# Mutating a helical minibinder against barstar

Our target is barstar, the barnase inhibitor, from Micromonospora: MDLTDCLERVLELRNAPLPRTDAAVSTEGGPGYLVLDLSTSEAFWEDRSQANEVWDQFSQDFLGLTEALGGVWGPAESIDLSPVLDRAMRGEAVPALAGVLSNFVPSVSAWRFEDRSVCVGVGQWDSELPVVLVAAAGEL

We start from this 65-residue minibinder: VEEEEEEEEGGRFRRIYEHRLEVLEEAEEEAKDSDDPEAAAIVRQLKLNIAFFLARYAKYAKERQ

Modelled complex:
């Protein structure tokens, strides 16, 4: 992980324009939220023997990034997204970014601002797919 | 550590995707019988979430190449 690059990209999310309410969904976001892949591992389509080591590496990168952002924005709030996934799967309304992240991210480090939250987390969509270090902005 | 092997054995994407489709189907049926704008908003939120789900899967499938 290039910590300086990741830090700069997350800091830019504080002021990045969020897609409008009528925006199309893309790999980078949807109405009211942005989601960036800061780092993406190899996939595990054929061999998952390295998955625990990859998760450990991405978790270390996440912790280092969270600490660096803490120096700029103050201490993060840790947010468990499992309850959000449960609510969404029951058909309940949830905040848009939280709902999207809950699909693949167990928890995030988040900073709340007047007009948005910015967060970072480690996720994986499925055991065959890459582990990702993500940064996001929107409503949590 | 052998935690959460059921989740790591695959199928998490399919389970969540299929369940969200079921939830969407139920929400669409409820909205059909209701004038409540919140019912329509829930349907829209579910559709947008599913769209993001599919966009990201397609992205990672291309990166396999």
């Amino acid at each position: 992980m290039d910590l300086t690059d990741c830090l700069e990209r997350v800091l830019e999310l504080r002021n990045a324009p969020l897609p409008r309410t009528d925006a199309a969904v893309s790999t980078e976001g949807g109405p009211g939220y942005l989601v960036l892949d800061l780092s993406t591992s190899e996939a595990f389509w054929e061999d998952r023997s390295q998955a625990n080591e990859v998760w450990d590496q991405f978790s270390q990168d996440f912790l280092g990034l969270t600490e660096a952002l803490g120096g700029v924005w103050g201490p993060a709030e840790s947010i468990d997204l499992s309850p959000v996934l449960d609510r969404a799967m029951r058909g309940e309304a949830v905040p848009a970014l939280a709902g999207v992240l809950s699909n693949f991210v167990p928890s995030v480090s988040a900073w709340r601002f007047e007009d948005r939250s910015v967060c970072v987390g480690v996720g994986q969509w499925d055991s065959e797919l890459p582990v990702v270090l993500v940064a996001a902005a929107g409503e949590l | 550590v052998e935690e959460e092997e059921e989740e790591e054995e695959g199928g998490r994407f399919r389970r969540i995707y299929e369940h969200r489709l079921e939830v969407l189907e139920e929400a669409e049926e409820e909205a059909k019988d209701s004038d409540d704008p919140e019912a329509a908003a829930i349907v829209r939120q579910l559709k947008l979430n599913i769209a993001f789900f599919l966009a990201r899967y397609a992205k990672y499938a291309k990166e396999r190449q």

The site combines target loops around T27 and W125, strands carrying V35 and D37, and helical residues including M89 and N103. The binder's first helix lies against target M89 and N103, with its beginning near D126. Its second helix runs from target V94 past T27 and W125 to W45.

Nothing here is measured: the structures are predictions, and each mutation's effect is inferred from the modelled interface. Mutations are always in the binder, and each variant is compared with the parent, the best design so far.

## Q45→R and R64→Y

With Q45→R and R64→Y, predicted affinity decreases. In the parent, Q45 hydrogen-bonds to the backbone of target V94, while R64 rests on target W45 and forms a salt bridge with E46. Tyrosine cannot supply that charge, but the variant has no reliable placement, and we cannot separate the mutations.

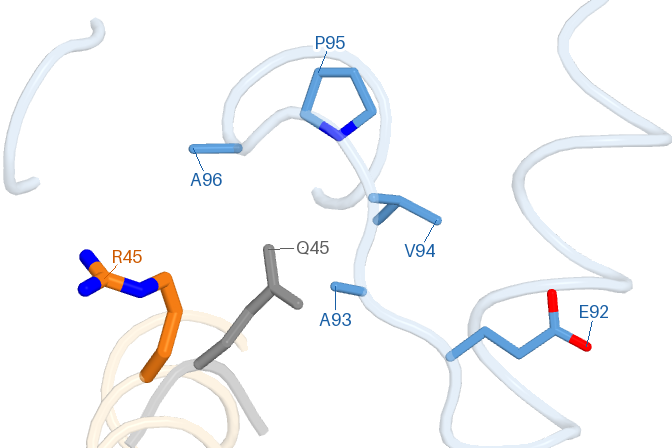
Q45→R near target E92, V94 and A96, overlaid on the parent's pose, with the old side chain gray, the new one orange and target residues blue. Throughout, dashed lines are the polar contacts of just the one model drawn; a bond that most other predictions lack is treated as absent in the text.

## F52→N and R56→F

The variant carrying F52→N and R56→F underperforms in silico. F52 fills a largely hydrophobic patch including target V25, Y33, V100 and W125, and R56 pairs with target D37. The mutations remove an aromatic ring from the first spot and a charge from the second. Either could explain why the binding mode becomes uncertain.

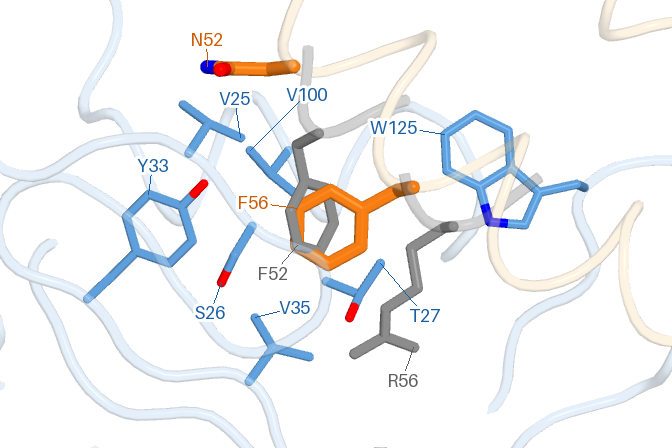
F52→N and R56→F, with target T27, Y33, V35 and W125.

## E8→G

E8→G leaves predicted affinity about the same. Neither residue keeps a contact with the target from this loop position, so the side chain seems dispensable, and we keep the parent.

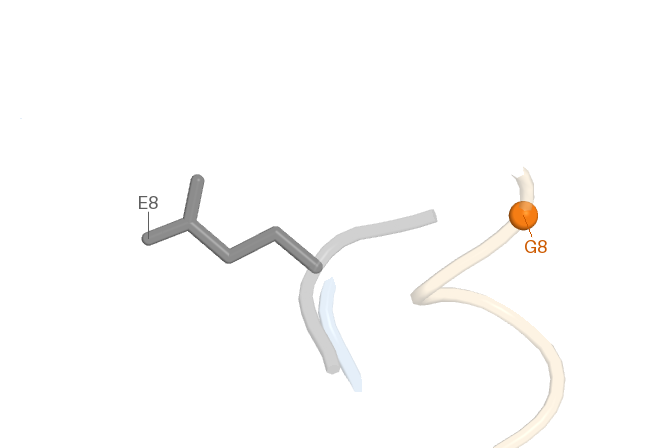
E8→G, with the parent overlaid on the variant's pose and no target residue close enough to draw.

## E9→A

Next door, E9→A performs much like the parent in silico. Glutamate only grazes target R48 and S127, whereas alanine sits against E128. Hydrogen bonds from binder G11 and R12 disappear at no apparent net cost, and the parent stays.

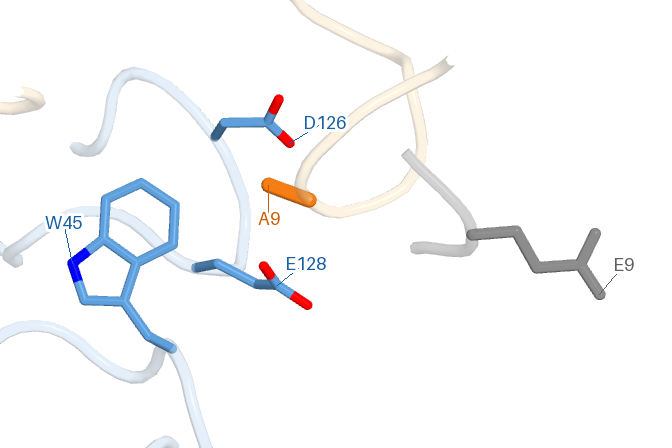
E9→A near target W45, D126 and E128, with the parent overlaid on the variant's pose.

## R12→Y

Predicted affinity is essentially unchanged by R12→Y. Arginine hydrogen-bonds to target N103 and D126, while tyrosine finds no lasting partner. Binder F13 and Y60 gain contacts with target W125 and L129, respectively, which may compensate. We retain R12.

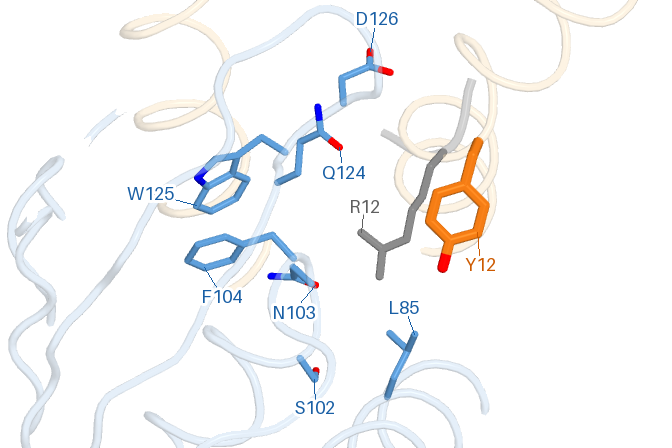
R12→Y, with target N103, W125 and D126.

## R20→H and F52→Y

Combining R20→H with F52→Y, predicted affinity increases sharply. Histidine preserves arginine's hydrogen bond to target N103. Tyrosine keeps most of phenylalanine's hydrophobic contacts and adds a hydrogen bond to the backbone of target T27. Elsewhere, binder Q45 gains contacts with target E92 and A93.

A hydroxyl that finds a partner is an attractive explanation, but neither mutation is tested alone. Both go into the new parent.

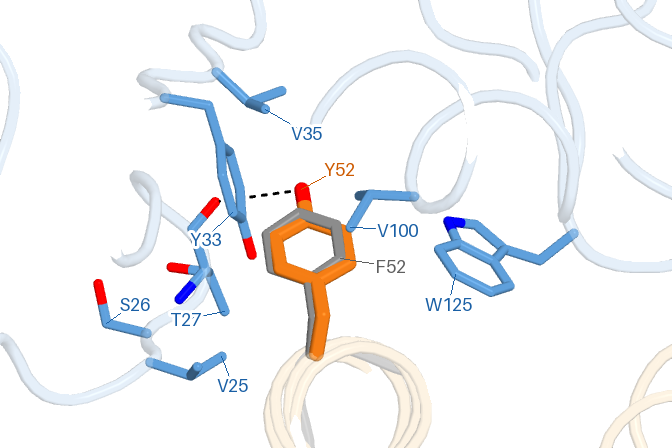
F52→Y among target V25, T27, Y33, V100 and W125.

## R64→A

R64→A underperforms badly in silico. Arginine lies against target W45, and alanine is presumably too short to cover that ring. The complex loses any well-defined arrangement, suggesting that this residue helps hold the end of the second helix.

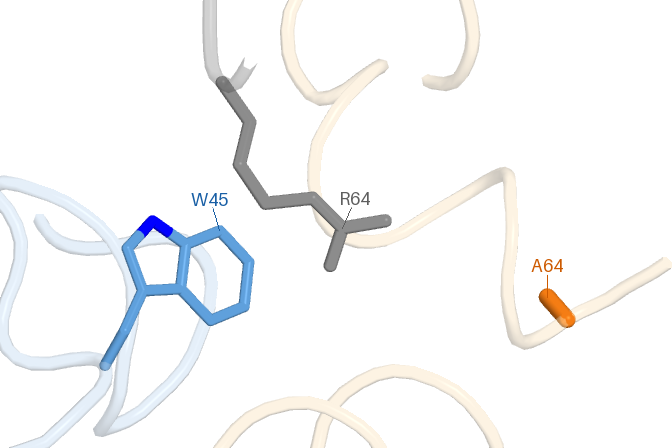
R64→A beside target W45, overlaid on the parent's pose.

## F53→Y

Predicted affinity is lower with F53→Y. Phenylalanine touches target N103 and W125, but tyrosine keeps only W125. This added hydroxyl gains no hydrogen bond to the target, and may be hard to accommodate on a rigid ring.

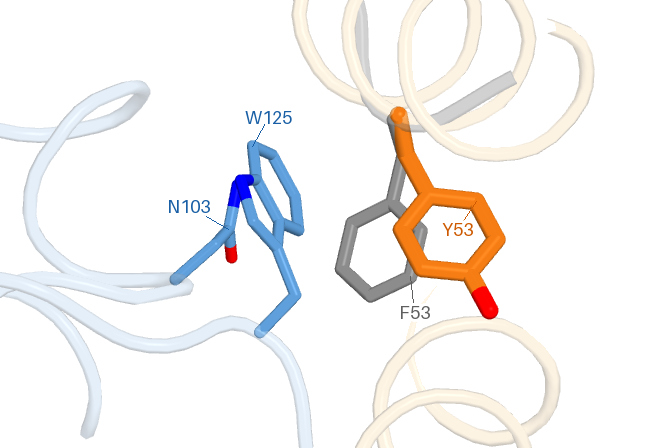
F53→Y, with target N103 and W125.

## L46→E

With L46→E, predicted affinity decreases steeply. Both residues merely brush target A88, so direct contacts explain little. Neighbouring binder Q45 loses its contacts with target E92 and A93, and binder I16 leaves target M89. A charge here may unsettle how the helices sit.

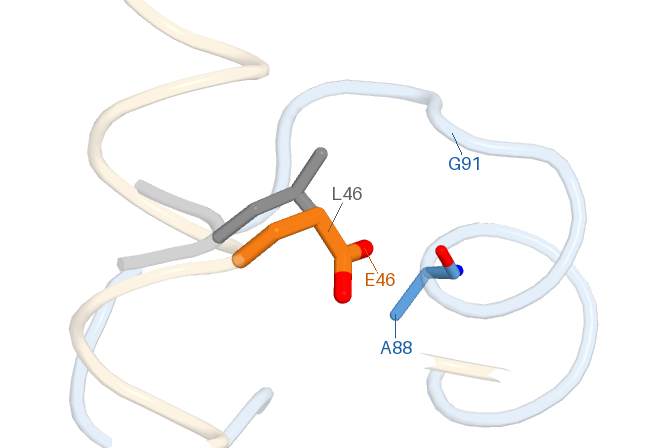
L46→E near target A88 and G91.

## L48→W and R56→S

For L48→W with R56→S, predicted affinity is far lower. Tryptophan adds target V25 to leucine's contact with P31. Serine still touches target W125 but gives up T27 and the D37 salt bridge, and the binder's hydrogen bonds to target N103 from H20 and N49 go too. The lost charge is a plausible cause, though the bulkier tryptophan could contribute.

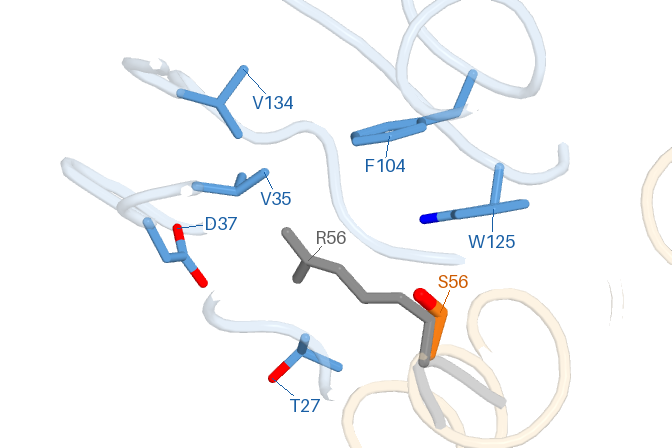
R56→S, with target T27, D37 and W125.

## G11→M and N49→S

Together, G11→M and N49→S underperform by a wide margin in silico. G11 is a loop residue skimming target D126, and N49 hydrogen-bonds to target N103. Methionine may restrict the loop, or serine may fill too little space. Without a trustworthy pose, we cannot tell.

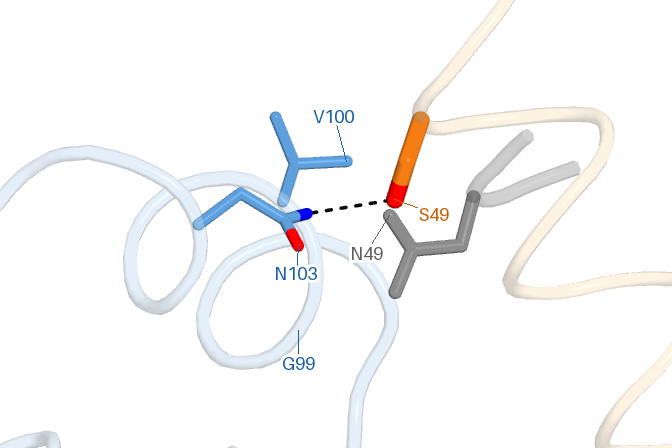
N49→S near target G99, V100 and N103.

## K59→H

Predicted affinity decreases greatly with K59→H. Lysine lies along target T27 and forms a salt bridge with D37, whereas histidine holds no steady contact. Shorter and mostly neutral, it probably lacks both the reach and the charge for this spot.

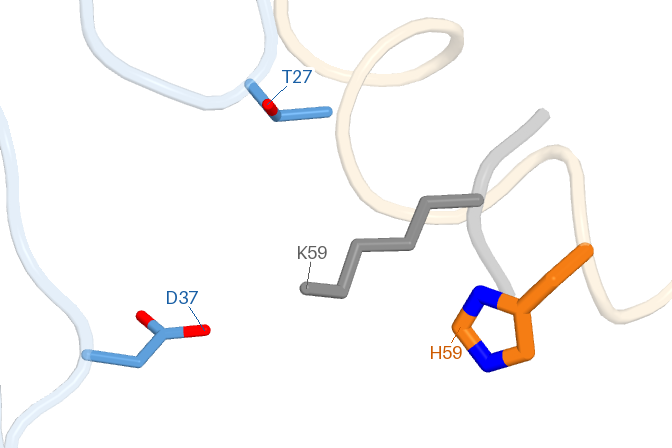
K59→H, with target T27 and D37.

## Y60→F

Y60→F makes predicted affinity much lower. Tyrosine sits against target W125, L129 and P130, and without its hydroxyl the binder cannot be placed with confidence. That hydroxyl can evidently reach the target, since Y60 bonds to target D37 in the starting design. The current parent lacks that bond, however, so its contacts do not explain the loss.

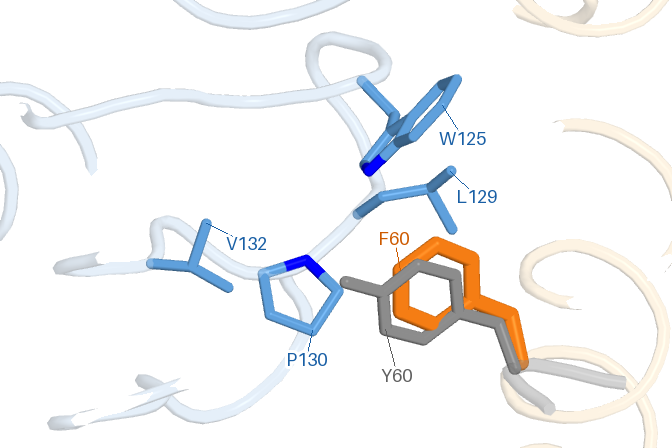
Y60→F, with target W125, L129, P130 and V132.

## Q45→Y and R56→E

The pair Q45→Y and R56→E underperforms in silico. Tyrosine trades glutamine's hydrogen bonds to the backbone of target E92 and V94 for contacts with V94, A96 and G99. Glutamate hydrogen-bonds to target W125 but loses the salt bridge, putting a negative charge near D37. Either loss could matter.

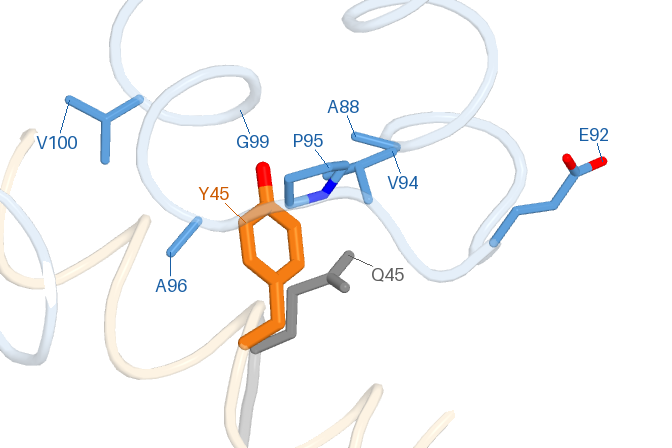
Q45→Y, with target E92, V94, A96 and G99.

## F13→M

F13→M underperforms heavily in silico. Methionine keeps phenylalanine's contacts with target W125 and D126, so the local picture offers little explanation. Binder R12, I16 and Q45 each lose an interaction, hinting that the ring helps position the binder more broadly.

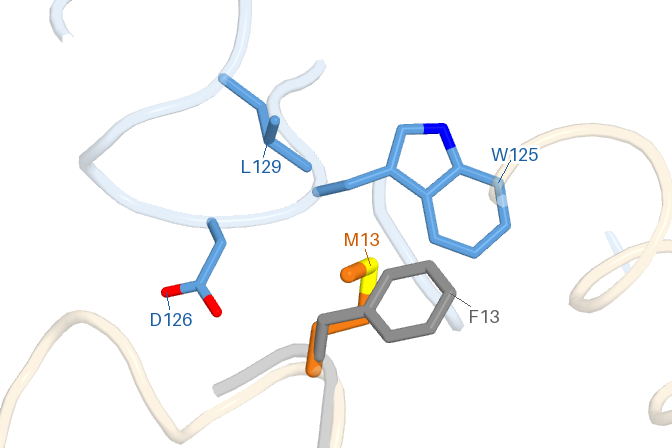
F13→M beside target W125, D126 and L129.

## N49→I and Y52→R

With N49→I and Y52→R, predicted affinity is much lower. Isoleucine cannot make asparagine's hydrogen bond to target N103. Arginine replaces the ring that lies against target V25, Y33 and V100, bringing charge to a hydrophobic patch. No dependable pose emerges, and this variant alone cannot apportion the loss.

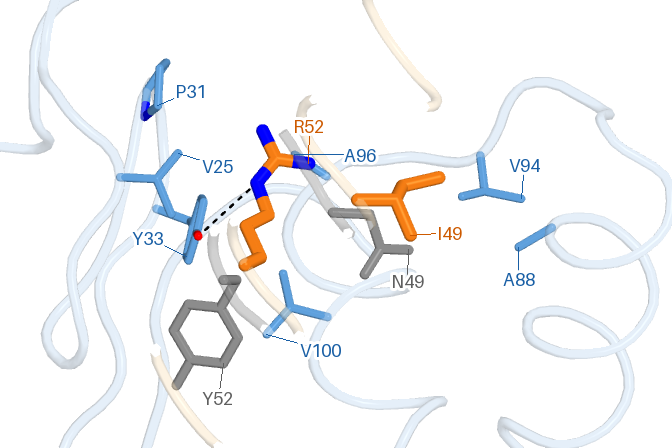
Y52→R and N49→I, with target V25, Y33, A88 and V100.

## N49→I

On its own, N49→I outperforms the parent in silico. Isoleucine gives up the bond to target N103 and settles against G99, while binder I42 gains contacts with target G91 and E92. Glycine leaves an open surface that a branched hydrophobic side chain may cover well.

Binder H20 also loses its bond to target N103, and K59 its salt bridge, yet this becomes the parent. It also points to Y52→R as the damaging mutation in the previous pair.

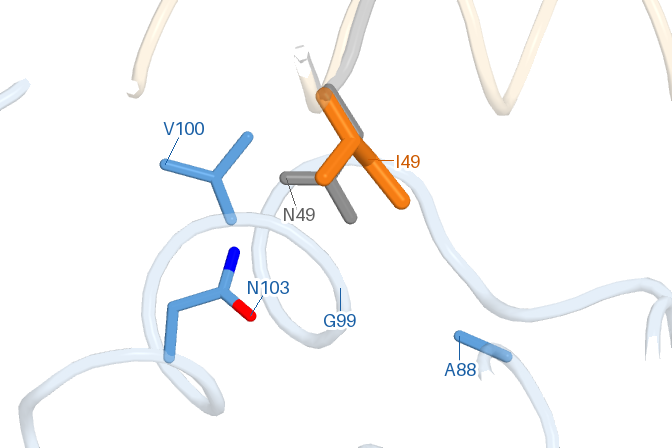
N49→I, with target A88, G99, V100 and N103.

## F53→M

Predicted affinity increases with F53→M. Methionine touches target N103 and W125 just as phenylalanine does, while binder H20 regains its hydrogen bond and K59 its salt bridge. Given the tyrosine result, this position may prefer a slim, flexible hydrophobic chain that lets its neighbours settle. We carry M53 forward.

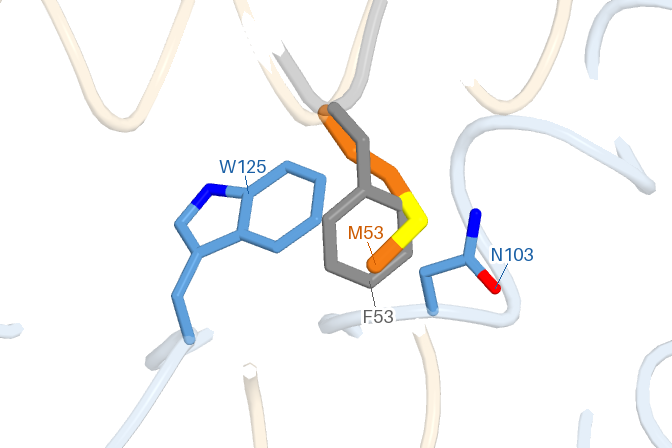
F53→M beside target N103 and W125.

## R64→E

With R64→E, predicted affinity is lower. Glutamate still touches target W45, so contact alone is not enough. A cation suits the face of a tryptophan ring better than an anion does, and nearby target E46 could repel glutamate. R64 stays.

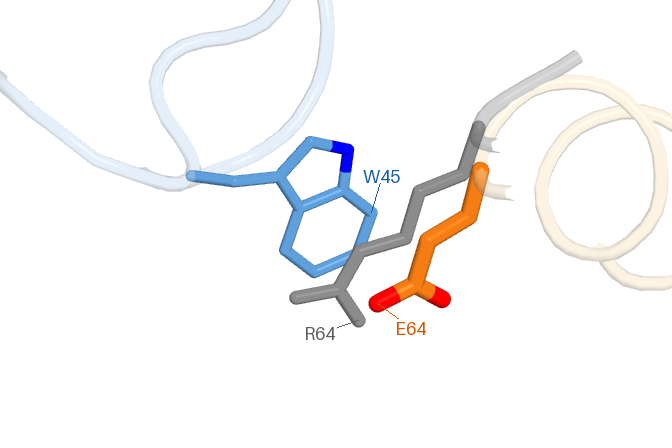
R64→E beside target W45.

## What this target wants from a binder

The best design carries R20→H, F52→Y, N49→I and F53→M. Its interface is confidently modelled, and its predicted affinity is far higher than at the start: VEEEEEEEEGGRFRRIYEHHLEVLEEAEEEAKDSDDPEAAAIVRQLKLIIAYMLARYAKYAKERQ

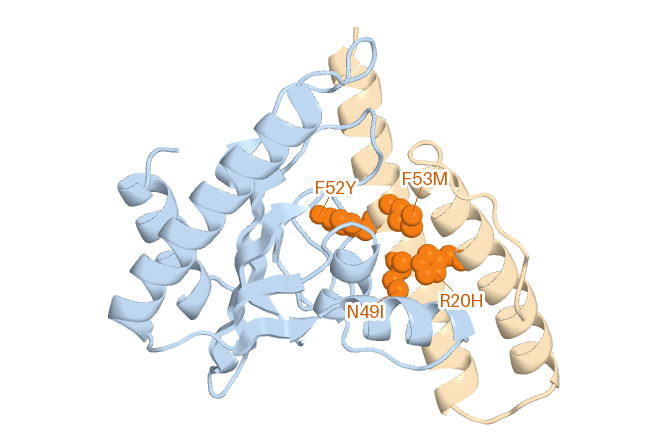
The final complex, with the target pale blue, the binder pale orange and side chains that differ from the start as orange spheres.

The predictions favor an interface carried mainly by the second helix. Binder position 52 suits an aromatic ring against target V25, Y33 and V100, with tyrosine also bonding to the T27 backbone. Isoleucine at 49 covers target G99, and methionine at 53 fits against N103 and W125. Binder F13 and Y60 also meet W125, and even conservative replacements there are costly in silico.

Around this core, the predictions favor long, positive side chains: K59 at target D37, and R64 at target W45. Binder R56, also at D37, and Q45, at the target's E92 and V94 backbone, look worth keeping, though both are only mutated in pairs. H20 maintains a hydrogen bond to target N103.

They disfavor glutamate at binder positions 46 and 64, alanine at 64, tyrosine at 53 and, by inference, arginine at 52. Binder positions 8, 9 and 12 tolerate the mutations tried, with no predicted gain.